# Fitting a nanobody to a greasy, lysine-flanked helical surface

This site posed a problem of mixed chemistry: phenylalanines and leucines that favor burial lay beside lysines, whose long hydrocarbon stems end in charges that need water or a partner. The target was UPF0122 protein SAMN02746064_00083 from Eubacteriaceae, possibly one domain of it, and the binder was a nanobody (VHH). Every structure and outcome here was computed, with no affinity measurements behind them.

Target: MDKFFEIPILYDYYGDFLTDKQKQAIYFYYNLNYSLAEIGEKMGITRQGVRDTLVRSEEALYNFEEKLKLVEKFNRINKVISDSITGLKKAQDHISDRIAVDEIKKVQAELEGLLEEN

Starting nanobody: QVQLQESGGGLVQPGGSLRLSCAASGSDISDYFVGWYRQAPGKQREPVAISLDEDDSIYAEPVKGRFTISRDNAQNKVYLQMNSLKPEDTAVYYCWLLDQEILVFSWGQGTQVTVSS

Predicted starting complex, target first:
Amino acid sequence: MDKFFEIPILYDYYGDFLTDKQKQAIYFYYNLNYSLAEIGEKMGITRQGVRDTLVRSEEALYNFEEKLKLVEKFNRINKVISDSITGLKKAQDHISDRIAVDEIKKVQAELEGLLEEN
Amino acid sequence: QVQLQESGGGLVQPGGSLRLSCAASGSDISDYFVGWYRQAPGKQREPVAISLDEDDSIYAEPVKGRFTISRDNAQNKVYLQMNSLKPEDTAVYYCWLLDQEILVFSWGQGTQVTVSS
């Protein structure tokens, strides 16, 4: 996955670890698609200063994920939840006991709730 | 359930140093990521430092090079050594730990650090 897609995800998880200037630079560049020159004007620094800030911020974000692996872990958890929902739906097709189906639907709703909270 | 108790906060001059301590009970911290968050007046909580294990740590960019997190698994304690303190470091500092398997945080009650001349 390339930086254009990866950095916004990492920023959502780890943005609070950055300085205010680093947050601004990442947000303007990746979320608002401003050029380095436009960001420099908004932040009161040179175009090279913006580039240096972005590089340091990107390196920090990748390092946080390399050590903490929160994105990877959340993705794995969400995949397990999604697969479990699919499995419960398939199991319902083979069950006629209304009490058992009701219990399965209750668990299914709880799992669906967890995915929607993200 | 884990209980966390911070101590060591206080008033300090800019450029000074302070050492925060966090005592954990109810669980062995060796199994967890442990760390510090802070909340300044009128601001959202922000991370400060994380101890991943006895050898590895992560720092938020504003404190990198000035703060050092450490842990003592035998005493079940976490420390934050804060050097070269600035007025913007003024905040309530919270100790926390993270169960990595279920991604659940436990938080302490916080200790006030005030950096003022």

Numbering runs sequentially along each chain, without an antibody scheme. A script chose the substitutions, always in the binder, and each trial was compared with the incumbent, the best design up to that point.

## Trial 1: L52S, I58L, L103I

In CDR2, Leu52 had rested against target Lys67, and Ile58 against target Phe64, Lys67 and Leu68. CDR3's Leu103 had met target Lys73, Phe74 and Ile77. Predicted affinity fell sharply, and no reliable complex emerged. Lost hydrophobic surface or altered branching could have been responsible.

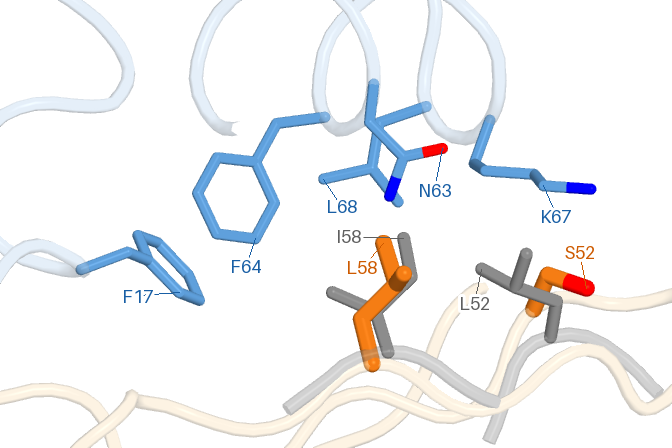
I58L and L52S near target Phe17, Phe64, Lys67 and Leu68, with old side chains gray, new ones orange and target residues blue. The close-ups each come from a single predicted structure, whose polar contacts are dashed; some don't hold up in repeat predictions, and the text doesn't count them.

## Trial 2: I58L, E101Y, L103A

The hydrophobic contacts of Ile58 and Leu103 were changed along with Glu101, which had formed a salt bridge to target Lys73. The variant was predicted to bind far more weakly and had no dependable pose. Alanine probably could not reach Leu103's partners, although I58L was now common to both setbacks.

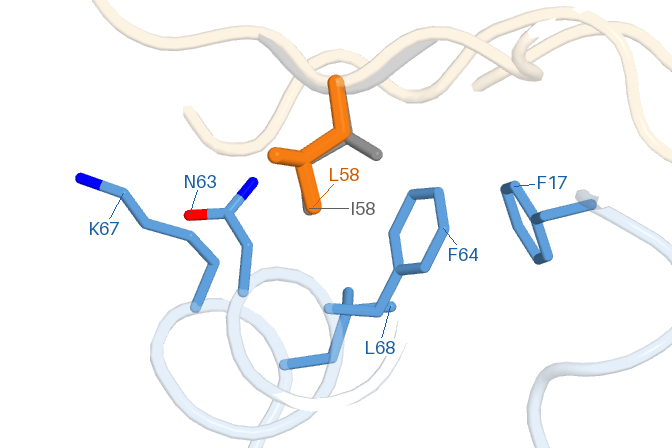
I58L beside target Phe17, Phe64, Lys67 and Leu68.

## Trial 3: D56A, I58Y

Asp56 had paired with target Lys67, whose side chain Ile58 also touched. These substitutions were expected to hurt badly. The model could not place the binder with confidence, perhaps because a charge partner vanished while a bulky ring arrived next door.

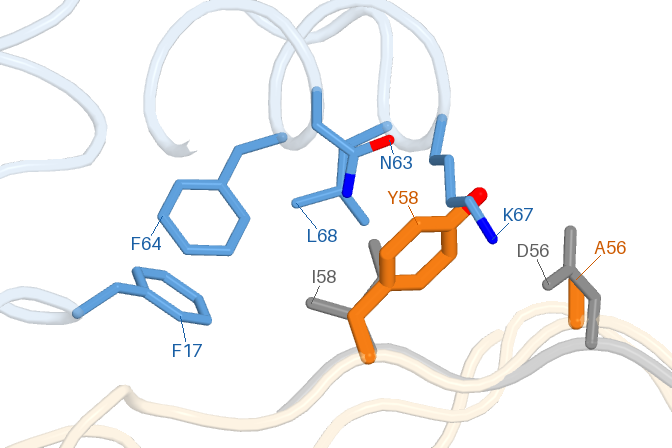
I58Y and D56A overlaid on the earlier pose, near target Phe64, Lys67 and Leu68.

## Trial 4: I50M

CDR2's Ile50 had nestled against target Phe17 and Leu68. This single substitution was predicted to be strongly deleterious, leaving the docking uncertain. Methionine is also hydrophobic, so shape was the likelier issue: a long, flexible chain had replaced a compact, beta-branched one.

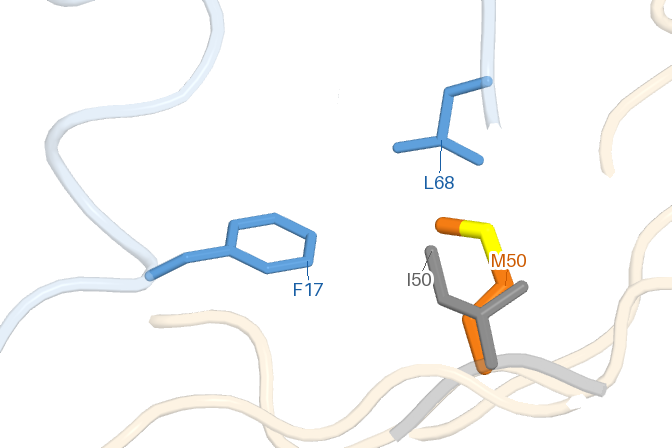
I50M with target Phe17 and Leu68.

## Trial 5: E101Y

Here only Glu101, the partner of target Lys73, was replaced. Predicted affinity hardly moved, and the starting design remained the incumbent. Tyr101 made no lasting target contact, so the salt bridge appeared dispensable, as solvent-exposed ion pairs often are.

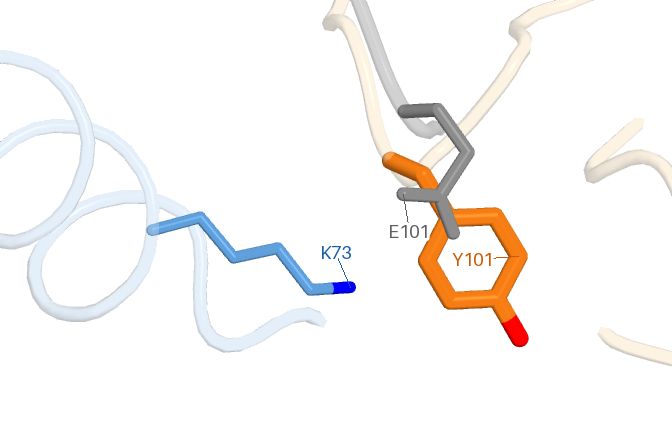
E101Y near target Lys73.

## Trial 6: I50V, D56E

Ile50, against target Phe17 and Leu68, was shortened, while Asp56, paired with target Lys67, was lengthened. The combination was predicted to be neutral and was not kept. Val50 held only Phe17, but binder Leu52 picked up Leu68, and Glu56 preserved the salt bridge while lying along the lysine. Retaining branching and charge plausibly cushioned the changes.

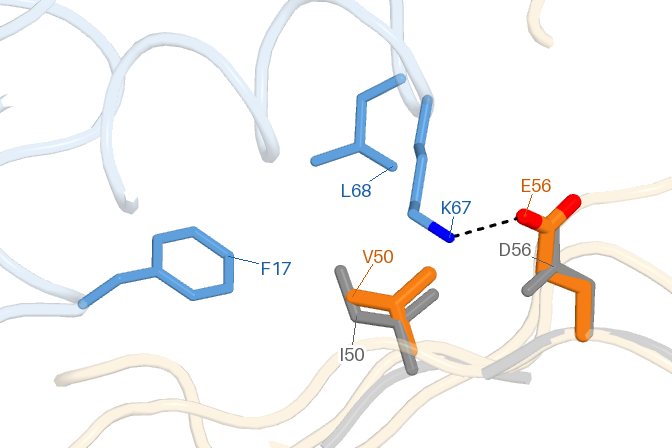
I50V and D56E with target Phe17, Lys67 and Leu68.

## Trial 7: L52V, I58V

Leu52 had touched target Lys67, and Ile58 had touched target Phe64, Lys67 and Leu68. With valine at both positions, predicted affinity rose, and this became the incumbent. Val58 kept those partners and added target Phe17, whereas Val52 only grazed Lys67 and Leu68, and binder Leu103 lost target Lys73. Smaller side chains may have let CDR2 seat better, though neither substitution was tested alone.

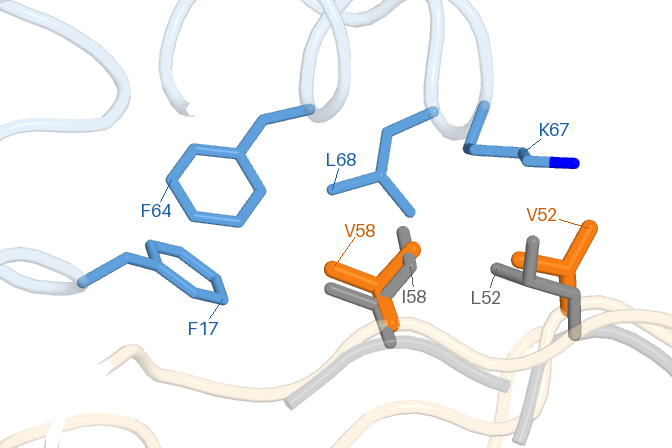
I58V and L52V against target Phe17, Phe64, Lys67 and Leu68.

## Trial 8: F33Y

CDR1's Phe33 had leaned on target Leu68. The tyrosine variant was predicted to bind more tightly and was carried forward. Tyr33 retained the packing and hydrogen-bonded to Leu68's backbone, the likely source of the gain, since the added hydroxyl was the only chemical change. Binder Leu103 also regained target Lys73, and Glu101 formed a salt bridge with target Arg76.

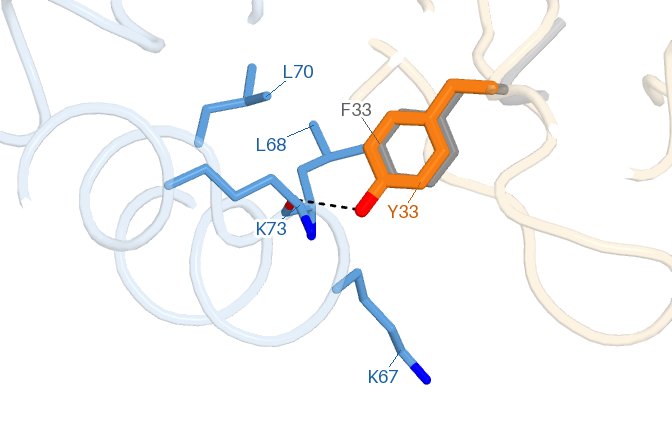
F33Y among target Lys67, Leu68, Leu70 and Lys73.

## Trial 9: V104I

Val104 in CDR3 had no persistent target contact. Its replacement was predicted to be neutral, so the incumbent stood. Ile104 also stayed off the target, which presumably left the extra carbon nothing to contribute.

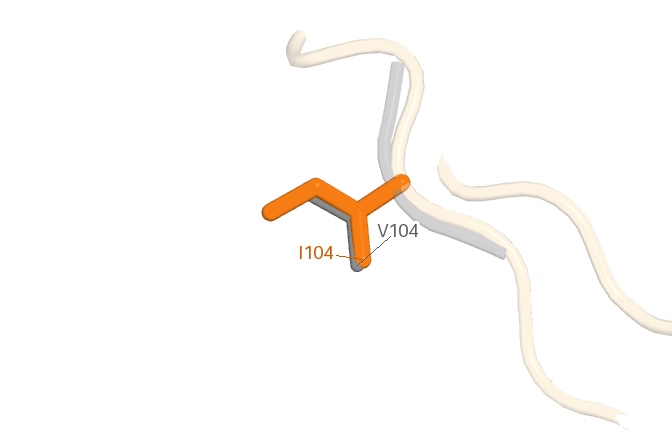
V104I, with no target residue close enough to draw.

## Trial 10: V34A, Y59H, V104I

Val34 and Val104 had made no steady contact, and Tyr59 had only brushed target Phe17 and Phe64. The variant was about level by the score and was set aside. His59 brushed the same rings, while the other two remained uninvolved. Binder Val58 lost target Phe17 and Gln100 lost target Lys73, apparently at little net cost.

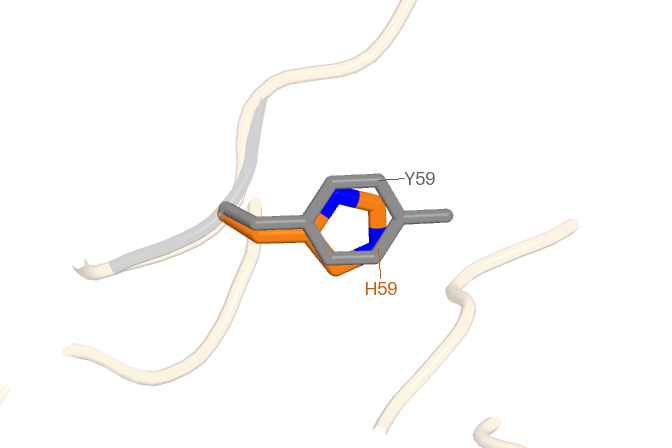
Y59H, with no target residue within drawing range.

## Trial 11: Y33E, L103A

Tyr33 had supplied packing and a hydrogen bond at target Leu68, and Leu103 had covered target Lys73, Phe74 and Ile77. Predicted affinity fell steeply. Neither replacement held a steady contact, and binder Glu101's bridge to target Arg76 disappeared. Stripping hydrophobic surface from two loops at once probably explained the loss.

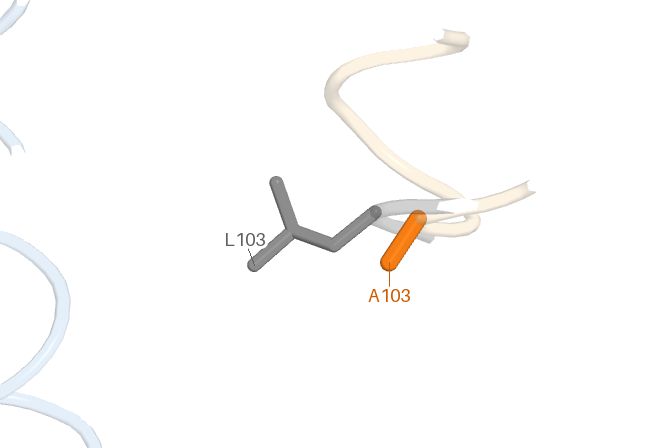
L103A, with the old binder overlaid on the new pose and no target residue close enough to draw.

## Trial 12: I50Y

Ile50 still sat against target Phe17 and Leu68. The tyrosine variant was far inferior by the score and yielded no trustworthy complex. Alongside the methionine and valine results, this suggested a cramped space suited to short, branched side chains.

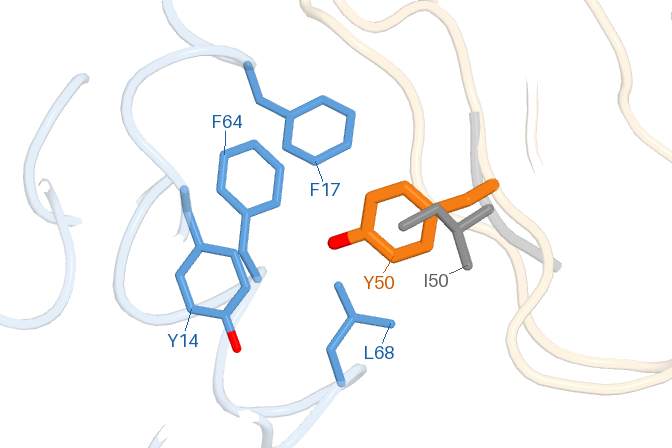
I50Y among target Tyr14, Phe17, Phe64 and Leu68.

## Trial 13: I50K, Q100E, L103E

Charges replaced Ile50 (against target Phe17 and Leu68), Gln100 (against target Lys73) and Leu103 (against target Lys73, Phe74 and Ile77). The set was predicted to be severely deleterious, and no convincing pose was found. The cost of burying charge at 50 and 103 probably outweighed any attraction to the lysine.

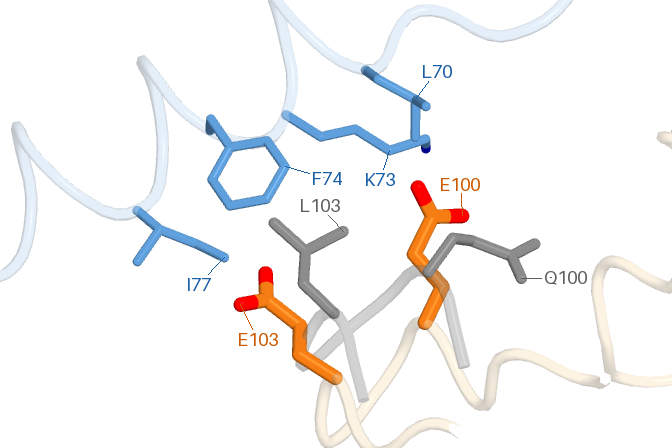
L103E and Q100E overlaid on the earlier pose, near target Leu70, Lys73, Phe74 and Ile77.

## Trial 14: Y32K, E101D, F105G

Tyr32 and Phe105 had no stable target contacts, while Glu101 had bridged to target Arg76. Together, the substitutions were predicted to be beneficial, and all three entered the incumbent. Asp101 gave up the bridge and merely skimmed target Lys73 and Ile77; Lys32 and Gly105 made no steady contact. The contacts did not explain the gain, though altered loop conformation was a possibility.

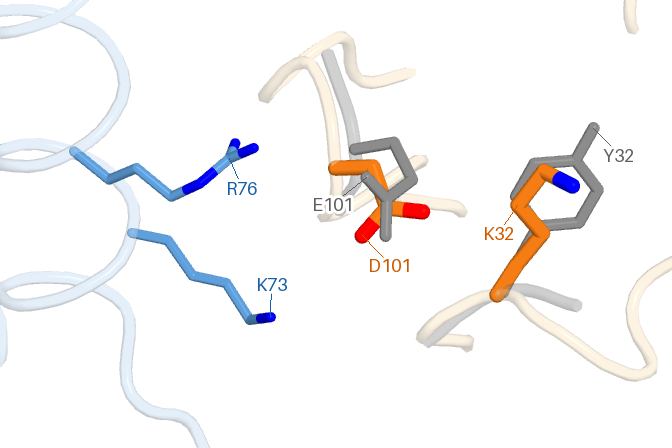
E101D and Y32K, with target Lys73 and Arg76.

## Trial 15: V58W, L98F

Val58 had fitted against target Lys67 and Leu68, and CDR3's Leu98 had lightly touched target Leu70. The aromatic pair was expected to hurt greatly, and the binding mode became uncertain. Crowding at 58 would agree with the earlier tyrosine variant, but Phe98 could also have contributed.

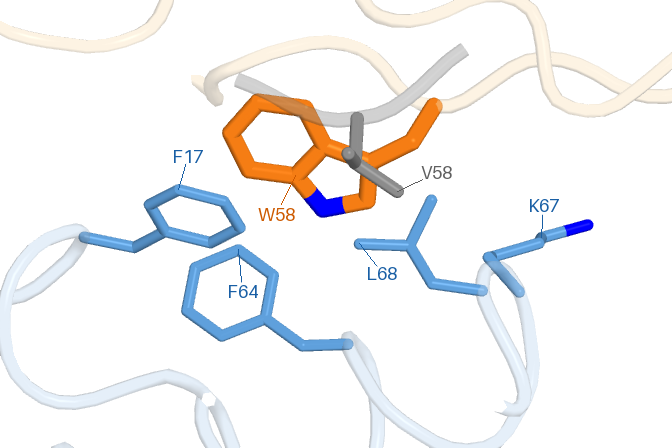
V58W beside target Phe17, Phe64, Lys67 and Leu68.

## Trial 16: L103F

Leu103 had lain across target Lys73, Phe74 and Ile77. Predicted affinity was essentially unchanged, so leucine stayed. Phe103 kept those partners and reached target Leu70, as did binder Tyr33. This patch seemed to have room for a ring without rewarding the additional contact.

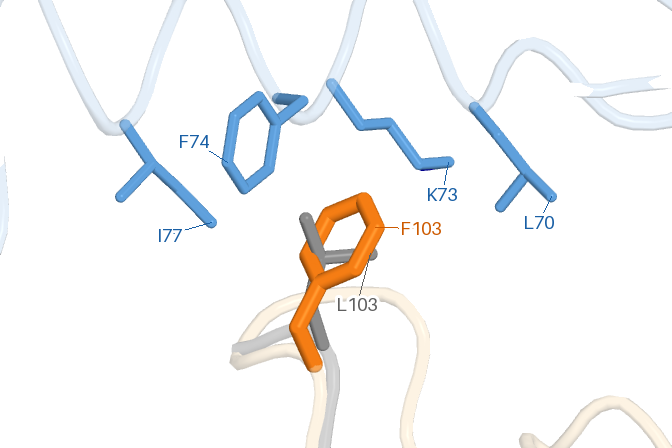
L103F against target Leu70, Lys73, Phe74 and Ile77.

## Trial 17: Y33R, D56M, I102T

Tyr33 had gripped target Leu68, Asp56 had paired with target Lys67, and Ile102 had grazed target Ile77. The variant was predicted to bind much more weakly, with no credible docking. Losing the ring and the acid while adding a positive charge near the target's lysines was a plausible cause.

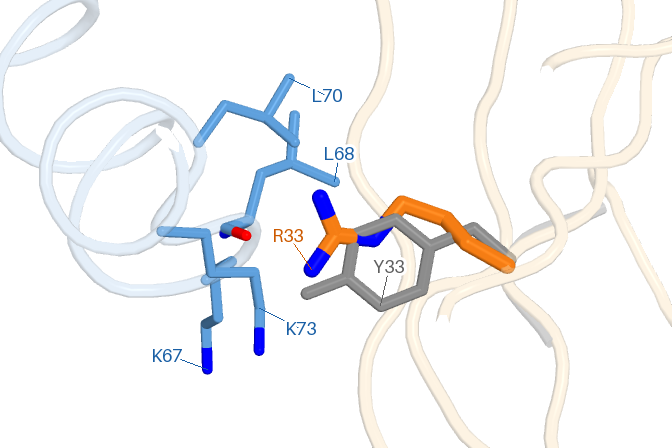
Y33R overlaid on the earlier pose, near target Lys67, Leu68, Leu70 and Lys73.

## Trial 18: K32Y, V34A, D101Q

Lys32 and Val34 had no regular target partners, and Asp101 had skimmed target Lys73 and Ile77. The predicted effect was neutral, and the incumbent was retained. Positions 32 and 34 stayed uninvolved and Gln101 barely reached Ile77, while binder Tyr33 gained target Leu70 and Gln100 lost Lys73. Neither Lys32 nor Asp101 therefore seemed essential to the earlier gain.

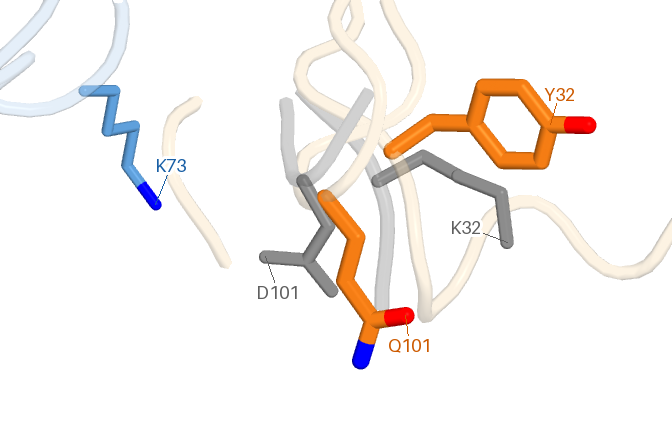
D101Q and K32Y, with target Lys73.

## What this target wanted from a binder

The best design came from trial 14 and carried Y32K, F33Y, L52V, I58V, E101D and F105G. It was far superior to the start by the score, with a confidently modelled interface.

Final nanobody: QVQLQESGGGLVQPGGSLRLSCAASGSDISDKYVGWYRQAPGKQREPVAISVDEDDSVYAEPVKGRFTISRDNAQNKVYLQMNSLKPEDTAVYYCWLLDQDILVGSWGQGTQVTVSS

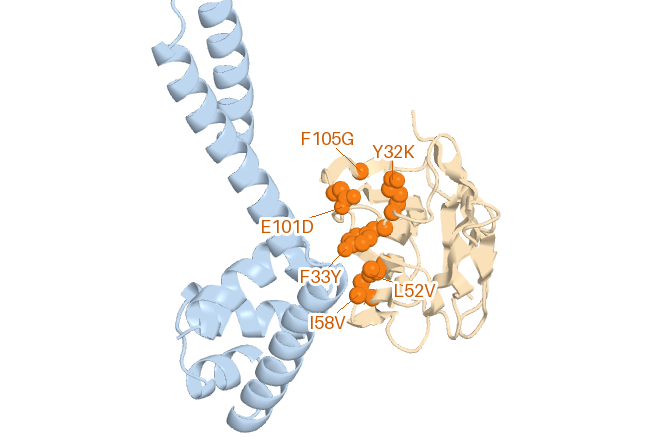
The final complex, with the target pale blue, the binder pale orange and side chains differing from the start as orange spheres.

The predictions favored compact hydrophobic residues around target Phe17, Lys67 and Leu68: isoleucine or valine at binder position 50, and valines at 52 and 58, which helped as a pair. They favored tyrosine at 33 for packing and backbone hydrogen bonding at target Leu68, and leucine or phenylalanine at 103 for target Lys73, Phe74 and Ile77. An acid at 56 suited target Lys67, although its removal was never tested alone, whereas position 101 needed no salt bridge.

The framework contributed too, but was never varied. Binder Pro47 and Ala60 lay against target Phe17, Pro62 met target Thr19, and Glu61 hydrogen-bonded to target Gln22 and the Phe17 backbone.

The clearest things to avoid were long or aromatic side chains at 50. On weaker evidence from combined substitutions, the predictions also disfavored leucine or aromatics at 58, charge at 33, and small or charged residues at 103.